# A minibinder interface on a Halothiobacillus RCK domain

The binder covered a largely hydrophobic surface of strands, bordered by helices and loops, on an RCK N-terminal domain-containing protein from an unclassified Halothiobacillus. All structures and binding outcomes were computational estimates, and none was measured.

Target sequence: MRDVAKQRAFAVLYLSNEINDAVTLRSQLRNHGFAANVLHATSFEEALTQAGKNTLDVVLVDFGSHSGSVLDTMLEDNHRPVFDRLPKLVIADVDDDDQVLPLYELGATAVVMIRD

Starting 86-residue minibinder: SFFPPFLISFSRIANADDLDPNLKQILLLIMVIIFEKELEKIKKKKKKKEDEEEIEELEEDIEIAEGILADALYFIEEKKKKKKKN

Predicted structure:
């Protein structure tokens, strides 16, 4: 049946150049007992398209050194309604610790790691 | 070190009383899955380093990070056991 008694699936938007990362995440979540709809976007424009078609629960930002600029774009006035209330998990490729605080100021809920 | 952001962020989410418990659990699990994947990438890049001091420091950080990963997985599994029915 199309809709009635089922809860909507948990939805993760994975922003990354690496398509296999989204497939791997979905598989690993299932292995731990969580069925999730993991959507992949390779650009901010694609992310907006996916956000328009789906109700999202989490955004993963995994664009290496560009993760900060993606977050900054999400803060633009025309994009805030889409992204402000979503938890944002960030994987960042930064050179030192003092570049991590700006990611939190840009709205990161969590920064998973930095590269040394 | 590469792991302090994970440790801080995991703690913040785990202690967030205003997050839905199901959302919290899956956010923590996502963080662990990604951290493990990135840790494996770091291990592979370590093999290409030649400076013994850098290698030794990174090995120490990797060992600490693996302990953090194991503790995080254990924490997530203990939360599932409170809901578990046999």

Each variant was made from, and compared with, the baseline, meaning the best design so far. Substitutions were carried forward only where stated.

## The hydrophobic center and its borders

The first variant put phenylalanine in place of both binder Ile13, which touched target Thr109 and Ala110, and binder Ile30, which sat among target Leu25, Leu29, Leu60 and Leu89. The pair was expected to reduce affinity. Phe13 kept only Ala110, while Phe30 met target Tyr14, Leu25, Leu60 and Ile91. The binder shifted, and its Ser9 and Arg12 lost hold of target Tyr104, suggesting that the added bulk fitted poorly.

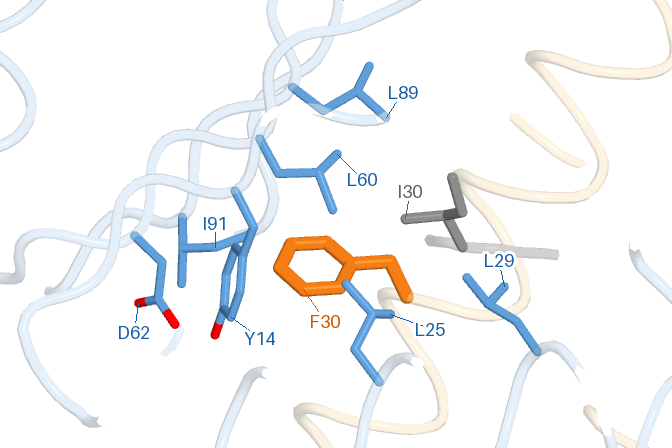
Phenylalanine (orange) in place of binder Ile30 (gray), with target residues including Tyr14, Leu25, Leu60 and Ile91 in blue. Each close-up shows one of several predicted models, with close polar atoms joined by dashes; the description keeps to bonds found in a majority of the models.

Tyrosine was tried in place of binder Leu29, which lay against target Leu29, His32 and Phe34. The substitution was predicted to be harmless. Tyrosine gained a hydrogen bond to His32 but lost target Leu29, possibly an even trade.

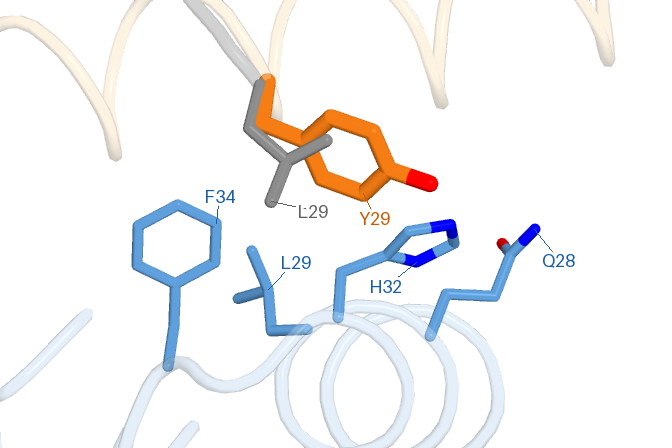
Tyrosine in place of binder Leu29, beside target Gln28, Leu29, His32 and Phe34.

Next came arginine in place of binder Phe6, which touched target Val112 and shared a backbone hydrogen bond with it, plus tryptophan in place of binder Ile30 among the target leucines. The predicted loss was large. Arg6 formed a salt bridge with target Asp116, and Trp30 reached target Tyr14, Asp62 and Ile91. The binder again shifted and lost its contacts with target Tyr104. Crowding at position 30 could explain both shifts, although neither ring was tested alone.

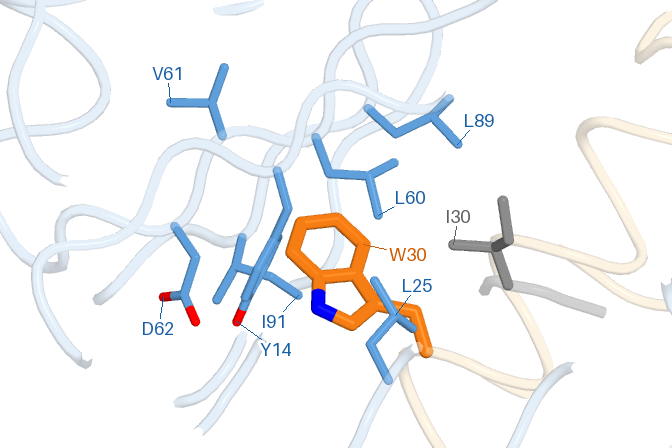
Tryptophan in place of binder Ile30, near target Tyr14, Leu60, Asp62 and Ile91.

Another variant combined tyrosine in place of binder Phe6, beside target Val112, with serine in place of binder Ile33, which contacted target Leu25, Gln28 and Leu29. It was far inferior by the score. The complex could not be modelled reliably, leaving the new contacts unknown. Greater polarity at either position may have been responsible.

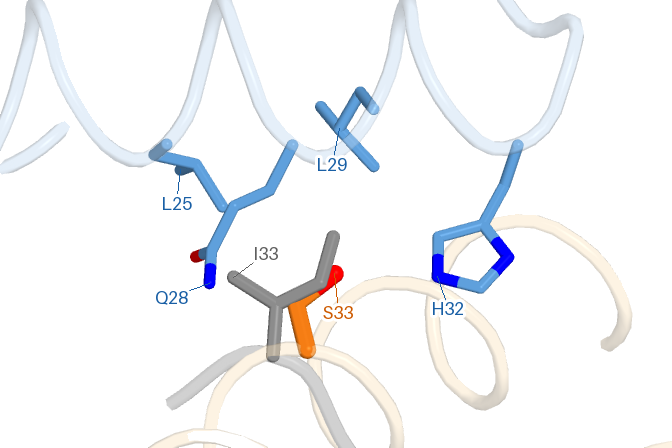
Serine in place of binder Ile33, with target Leu25, Gln28, Leu29 and His32.

Tyrosine in place of binder Phe2 altered a loop residue resting on target Met113. Predicted affinity was about unchanged. Tyr2 found no stable partner, so the original contact probably mattered little.

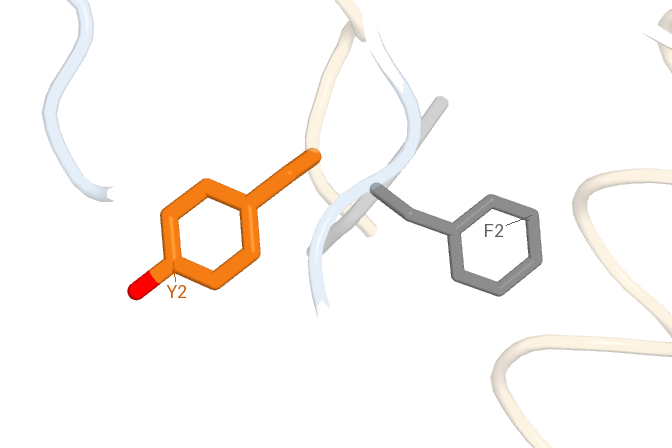
Tyrosine in place of binder Phe2, with the old binder overlaid on the new pose and no target residue near enough to draw.

## The polar rim and flanking patches

One variant placed tyrosine in place of binder Leu19, a loop residue without a regular target partner, and arginine in place of binder Lys37, which formed a salt bridge with target Asp21. Together they were expected to enhance affinity, and both entered the baseline. Tyr19 grazed target Pro87 and Thr109. Arg37 kept the salt bridge and added a hydrogen bond to target Tyr14. Arginine's ability to engage several polar partners may have helped, but its contribution was not isolated.

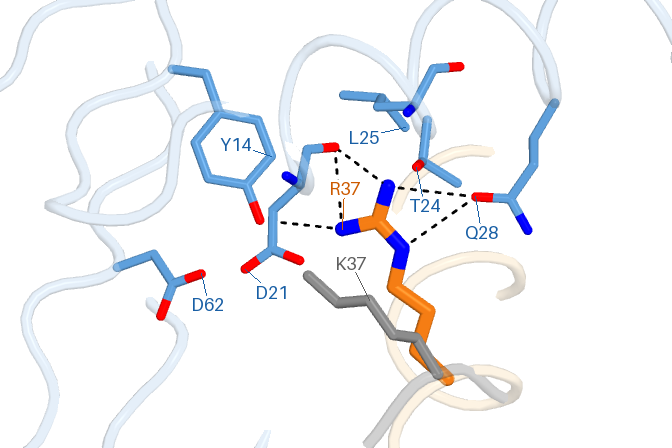
Arginine in place of binder Lys37, near target Tyr14, Asp21, Thr24 and Gln28.

Valine went in place of Pro5 in the binder's first helix, against target Val100, Val111 and Met113. The score hardly moved. Valine touched the same residues, suggesting that either small nonpolar side chain suited this patch.

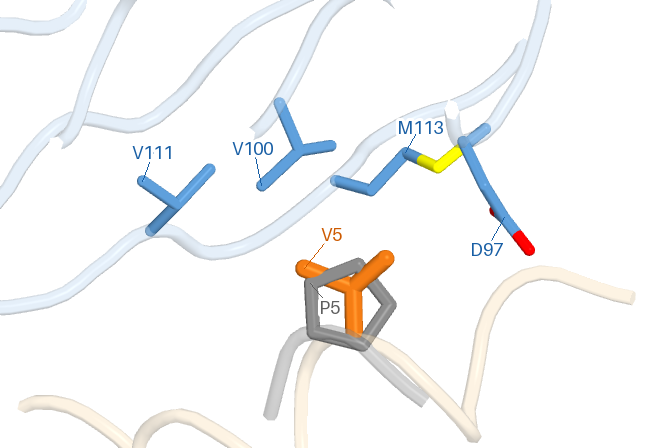
Valine in place of binder Pro5, with target Asp97, Val100, Val111 and Met113.

Methionine in place of binder Leu27, which contacted target Val58, Pro87 and Leu89, was paired with arginine in place of binder Lys80, which brushed target His32. The result was a predicted gain, and both were carried forward. Met27 kept the same partners, while Arg80, on the third helix, hydrogen-bonded to the His32 backbone and lay against target Phe34. Binder Tyr19 and Asp20 also settled against target Pro87 and Phe10, respectively. Methionine's flexibility, arginine's reach or both could have contributed.

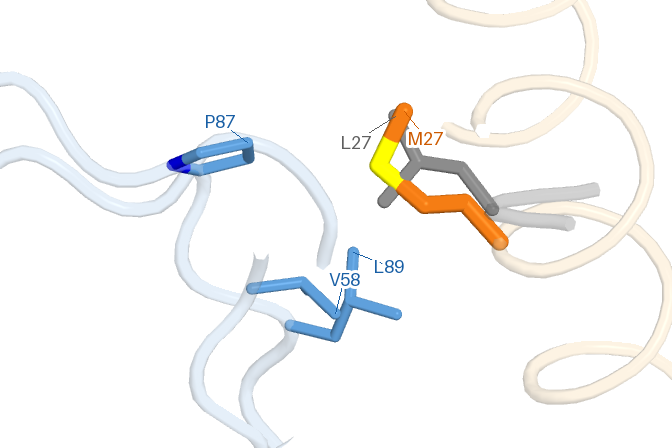
Methionine in place of binder Leu27, against target Val58, Pro87 and Leu89.

## The target's Phe34 loop and C-terminal tail

Tyrosine in place of binder Phe2, now only skimming target Met113 and Arg115, returned alongside methionine in place of binder Leu29, which touched target Leu29, His32 and Phe34. The combination was expected neither to help nor to hurt. Tyr2 leaned on Arg115, and Met29 preserved leucine's contacts, consistent with a conservative exchange.

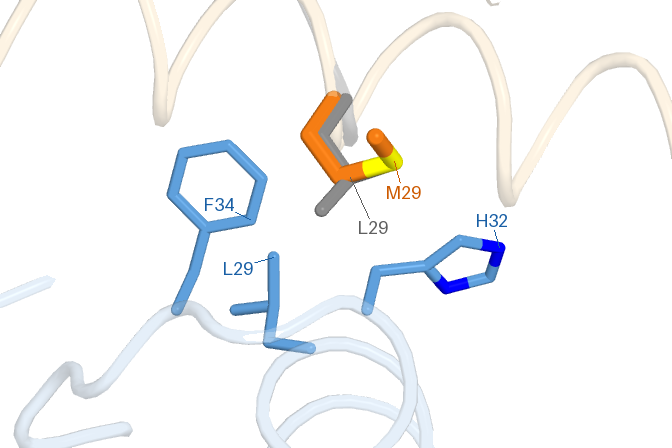
Methionine in place of binder Leu29 in the paired variant, with target Leu29, His32 and Phe34.

Methionine in place of binder Leu29 was then tested alone against those same neighbors. It was predicted to be harmless. Its partners were unchanged, and changes elsewhere may have cancelled out: binder Ile76 gained target Phe34, for example, while binder Arg37 lost its salt bridge.

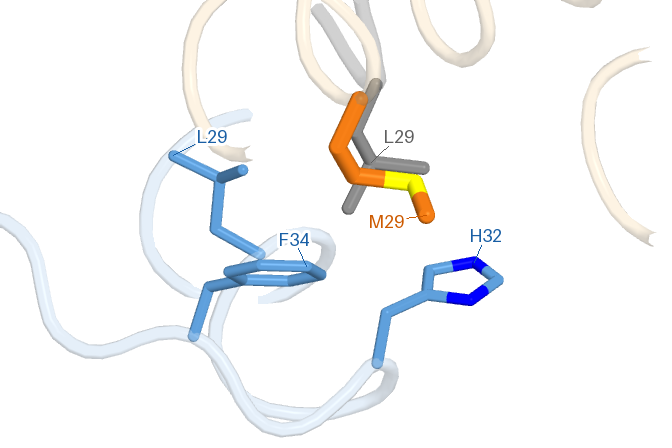
Methionine in place of binder Leu29 on its own, with target Leu29, His32 and Phe34.

Glutamine was put in place of binder Glu38, which touched target Ile114 and hydrogen-bonded to the backbone of target Arg115. By the score, this variant roughly matched the baseline. Glutamine preserved both interactions, implying that the negative charge was dispensable.

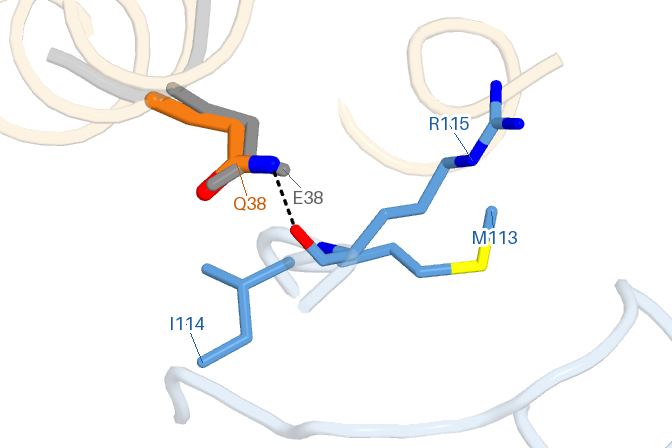
Glutamine in place of binder Glu38, beside target Met113, Ile114 and Arg115.

Histidine in place of binder Ile26 changed a residue lying against target Phe10 and Phe34. Little change in affinity was expected. Histidine retained both and hydrogen-bonded to the backbone of target Ala35. That bond was perhaps offset as binder Tyr19 left target Pro87, and binder Asp20 and Asn22 left Phe10.

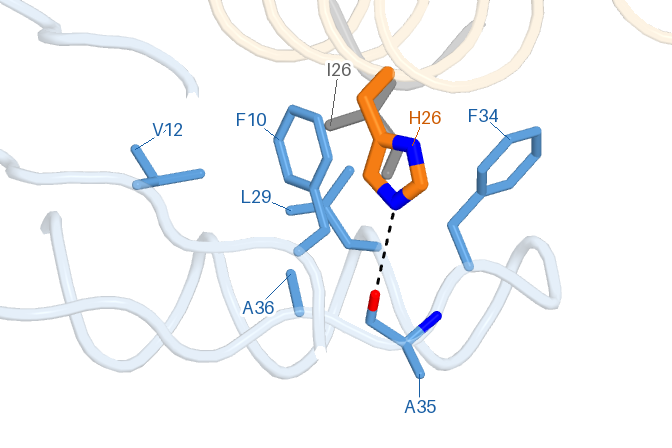
Histidine in place of binder Ile26, near target Phe10, Phe34 and Ala35.

Histidine also went in place of both binder Glu38, which engaged target Ile114 and Arg115, and binder Lys45, which scarcely reached Arg115. The prediction was neutral. His38 hydrogen-bonded to the backbone of both target residues, apparently an adequate replacement for glutamate, while His45 made no lasting contact.

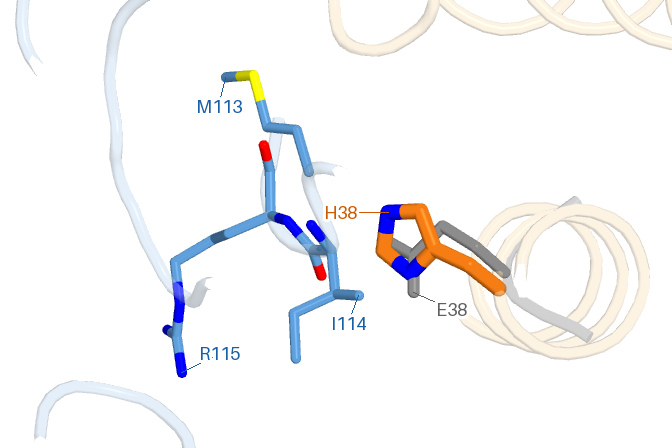
Histidine in place of binder Glu38, beside target Met113, Ile114 and Arg115.

## The Val112 strand and the aromatic edge

Serine was introduced in place of binder Phe6, by now only lightly touching target Val111 and Val112. This was expected to hurt affinity greatly. Ser6 made similarly faint contacts, while binder Ile13 traded target Thr109 for Ala110 and binder Arg80 lost its hydrogen bond to target His32. The local contacts did not explain so large an effect. Phenylalanine may have supported the binder's own fold, which would also fit the results for variants carrying the more polar arginine or tyrosine here.

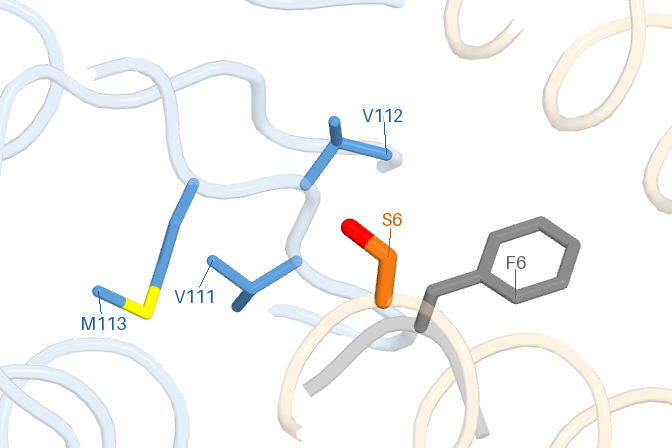
Serine in place of binder Phe6, with target Val111, Val112 and Met113.

Alanine in place of binder Ile34 shortened a side chain facing target Ile91 and Val112. The substitution was predicted to be helpful and joined the baseline. Alanine kept both partners, although binder Ile30 lost target Leu25 and Leu29, and binder Arg37 lost its salt bridge. A smaller, helix-favoring residue may have eased the fit, but the contacts alone did not account for the gain.

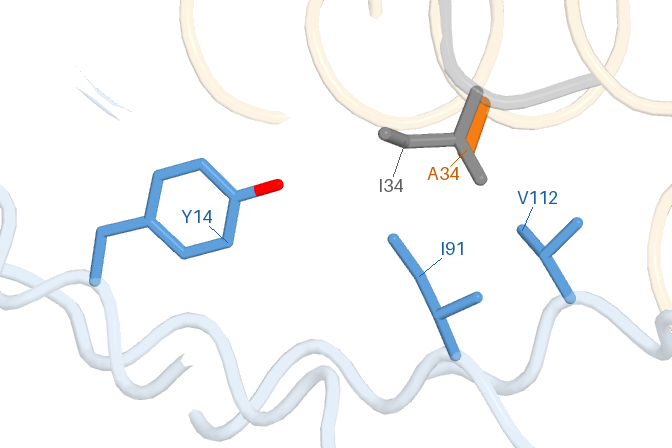
Alanine in place of binder Ile34, near target Tyr14, Ile91 and Val112.

Tyrosine in place of binder Phe2, in marginal contact with target Met113, was combined with leucine in place of binder Ile26, against target Phe10 and Phe34. This variant was inferior by the score. Tyr2 grazed target Arg115, and Leu26 added target Leu29 and Ala36. Binder Arg37 regained its salt bridge, but binder Leu23 lost target Val58 and binder Glu38 lost its hydrogen bond to Arg115. Because Tyr2 had been harmless in earlier baselines, leucine's different shape was the likelier, though unproven, cause.

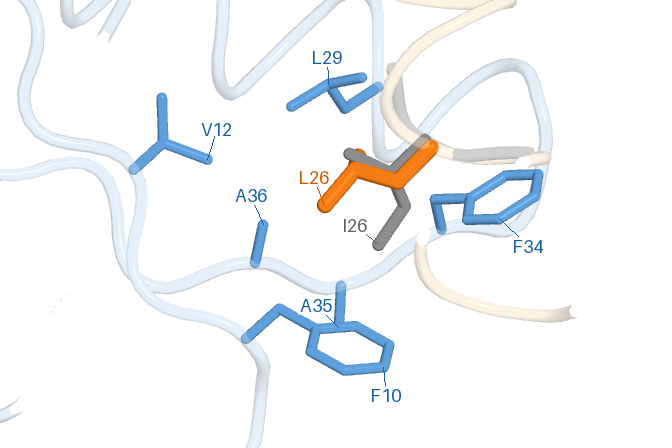
Leucine in place of binder Ile26, with target Phe10, Leu29, Phe34 and Ala36.

## The whole interface

The best design carried Tyr19, Met27, Ala34, Arg37 and Arg80, and was far superior to the start by the score, with a confidently predicted interface.

Final sequence: SFFPPFLISFSRIANADDYDPNLKQIMLLIMVIAFERELEKIKKKKKKKEDEEEIEELEEDIEIAEGILADALYFIEEKRKKKKKN

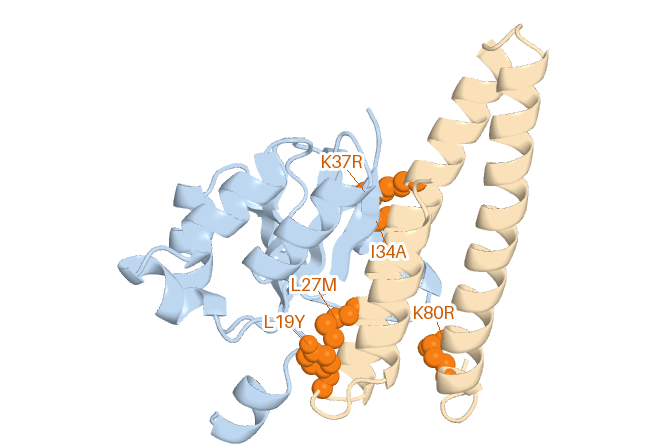
The final complex, with the target pale blue, the binder pale orange and side chains differing from the start as orange spheres.

The predictions favored a hydrophobic face on the binder's second helix, formed by Leu23, Ile26, Met27, Ile30, Met31, Ile33 and a small Ala34. Around it, they favored hydrogen bonds from binder Ser9 to target Tyr104, binder Arg37 to target Tyr14, and binder Arg80 to the backbone of target His32, although each arginine arrived with another substitution. Binder position 38 accepted glutamate, glutamine or histidine as a hydrogen-bonding partner for the target's tail, and position 29 accepted leucine, methionine or tyrosine.

The predictions also favored keeping binder Phe6 despite its sparse target contacts. On evidence from paired substitutions only, they disfavored aromatic bulk at binder position 30 and possibly 13, serine at 33 and leucine at 26.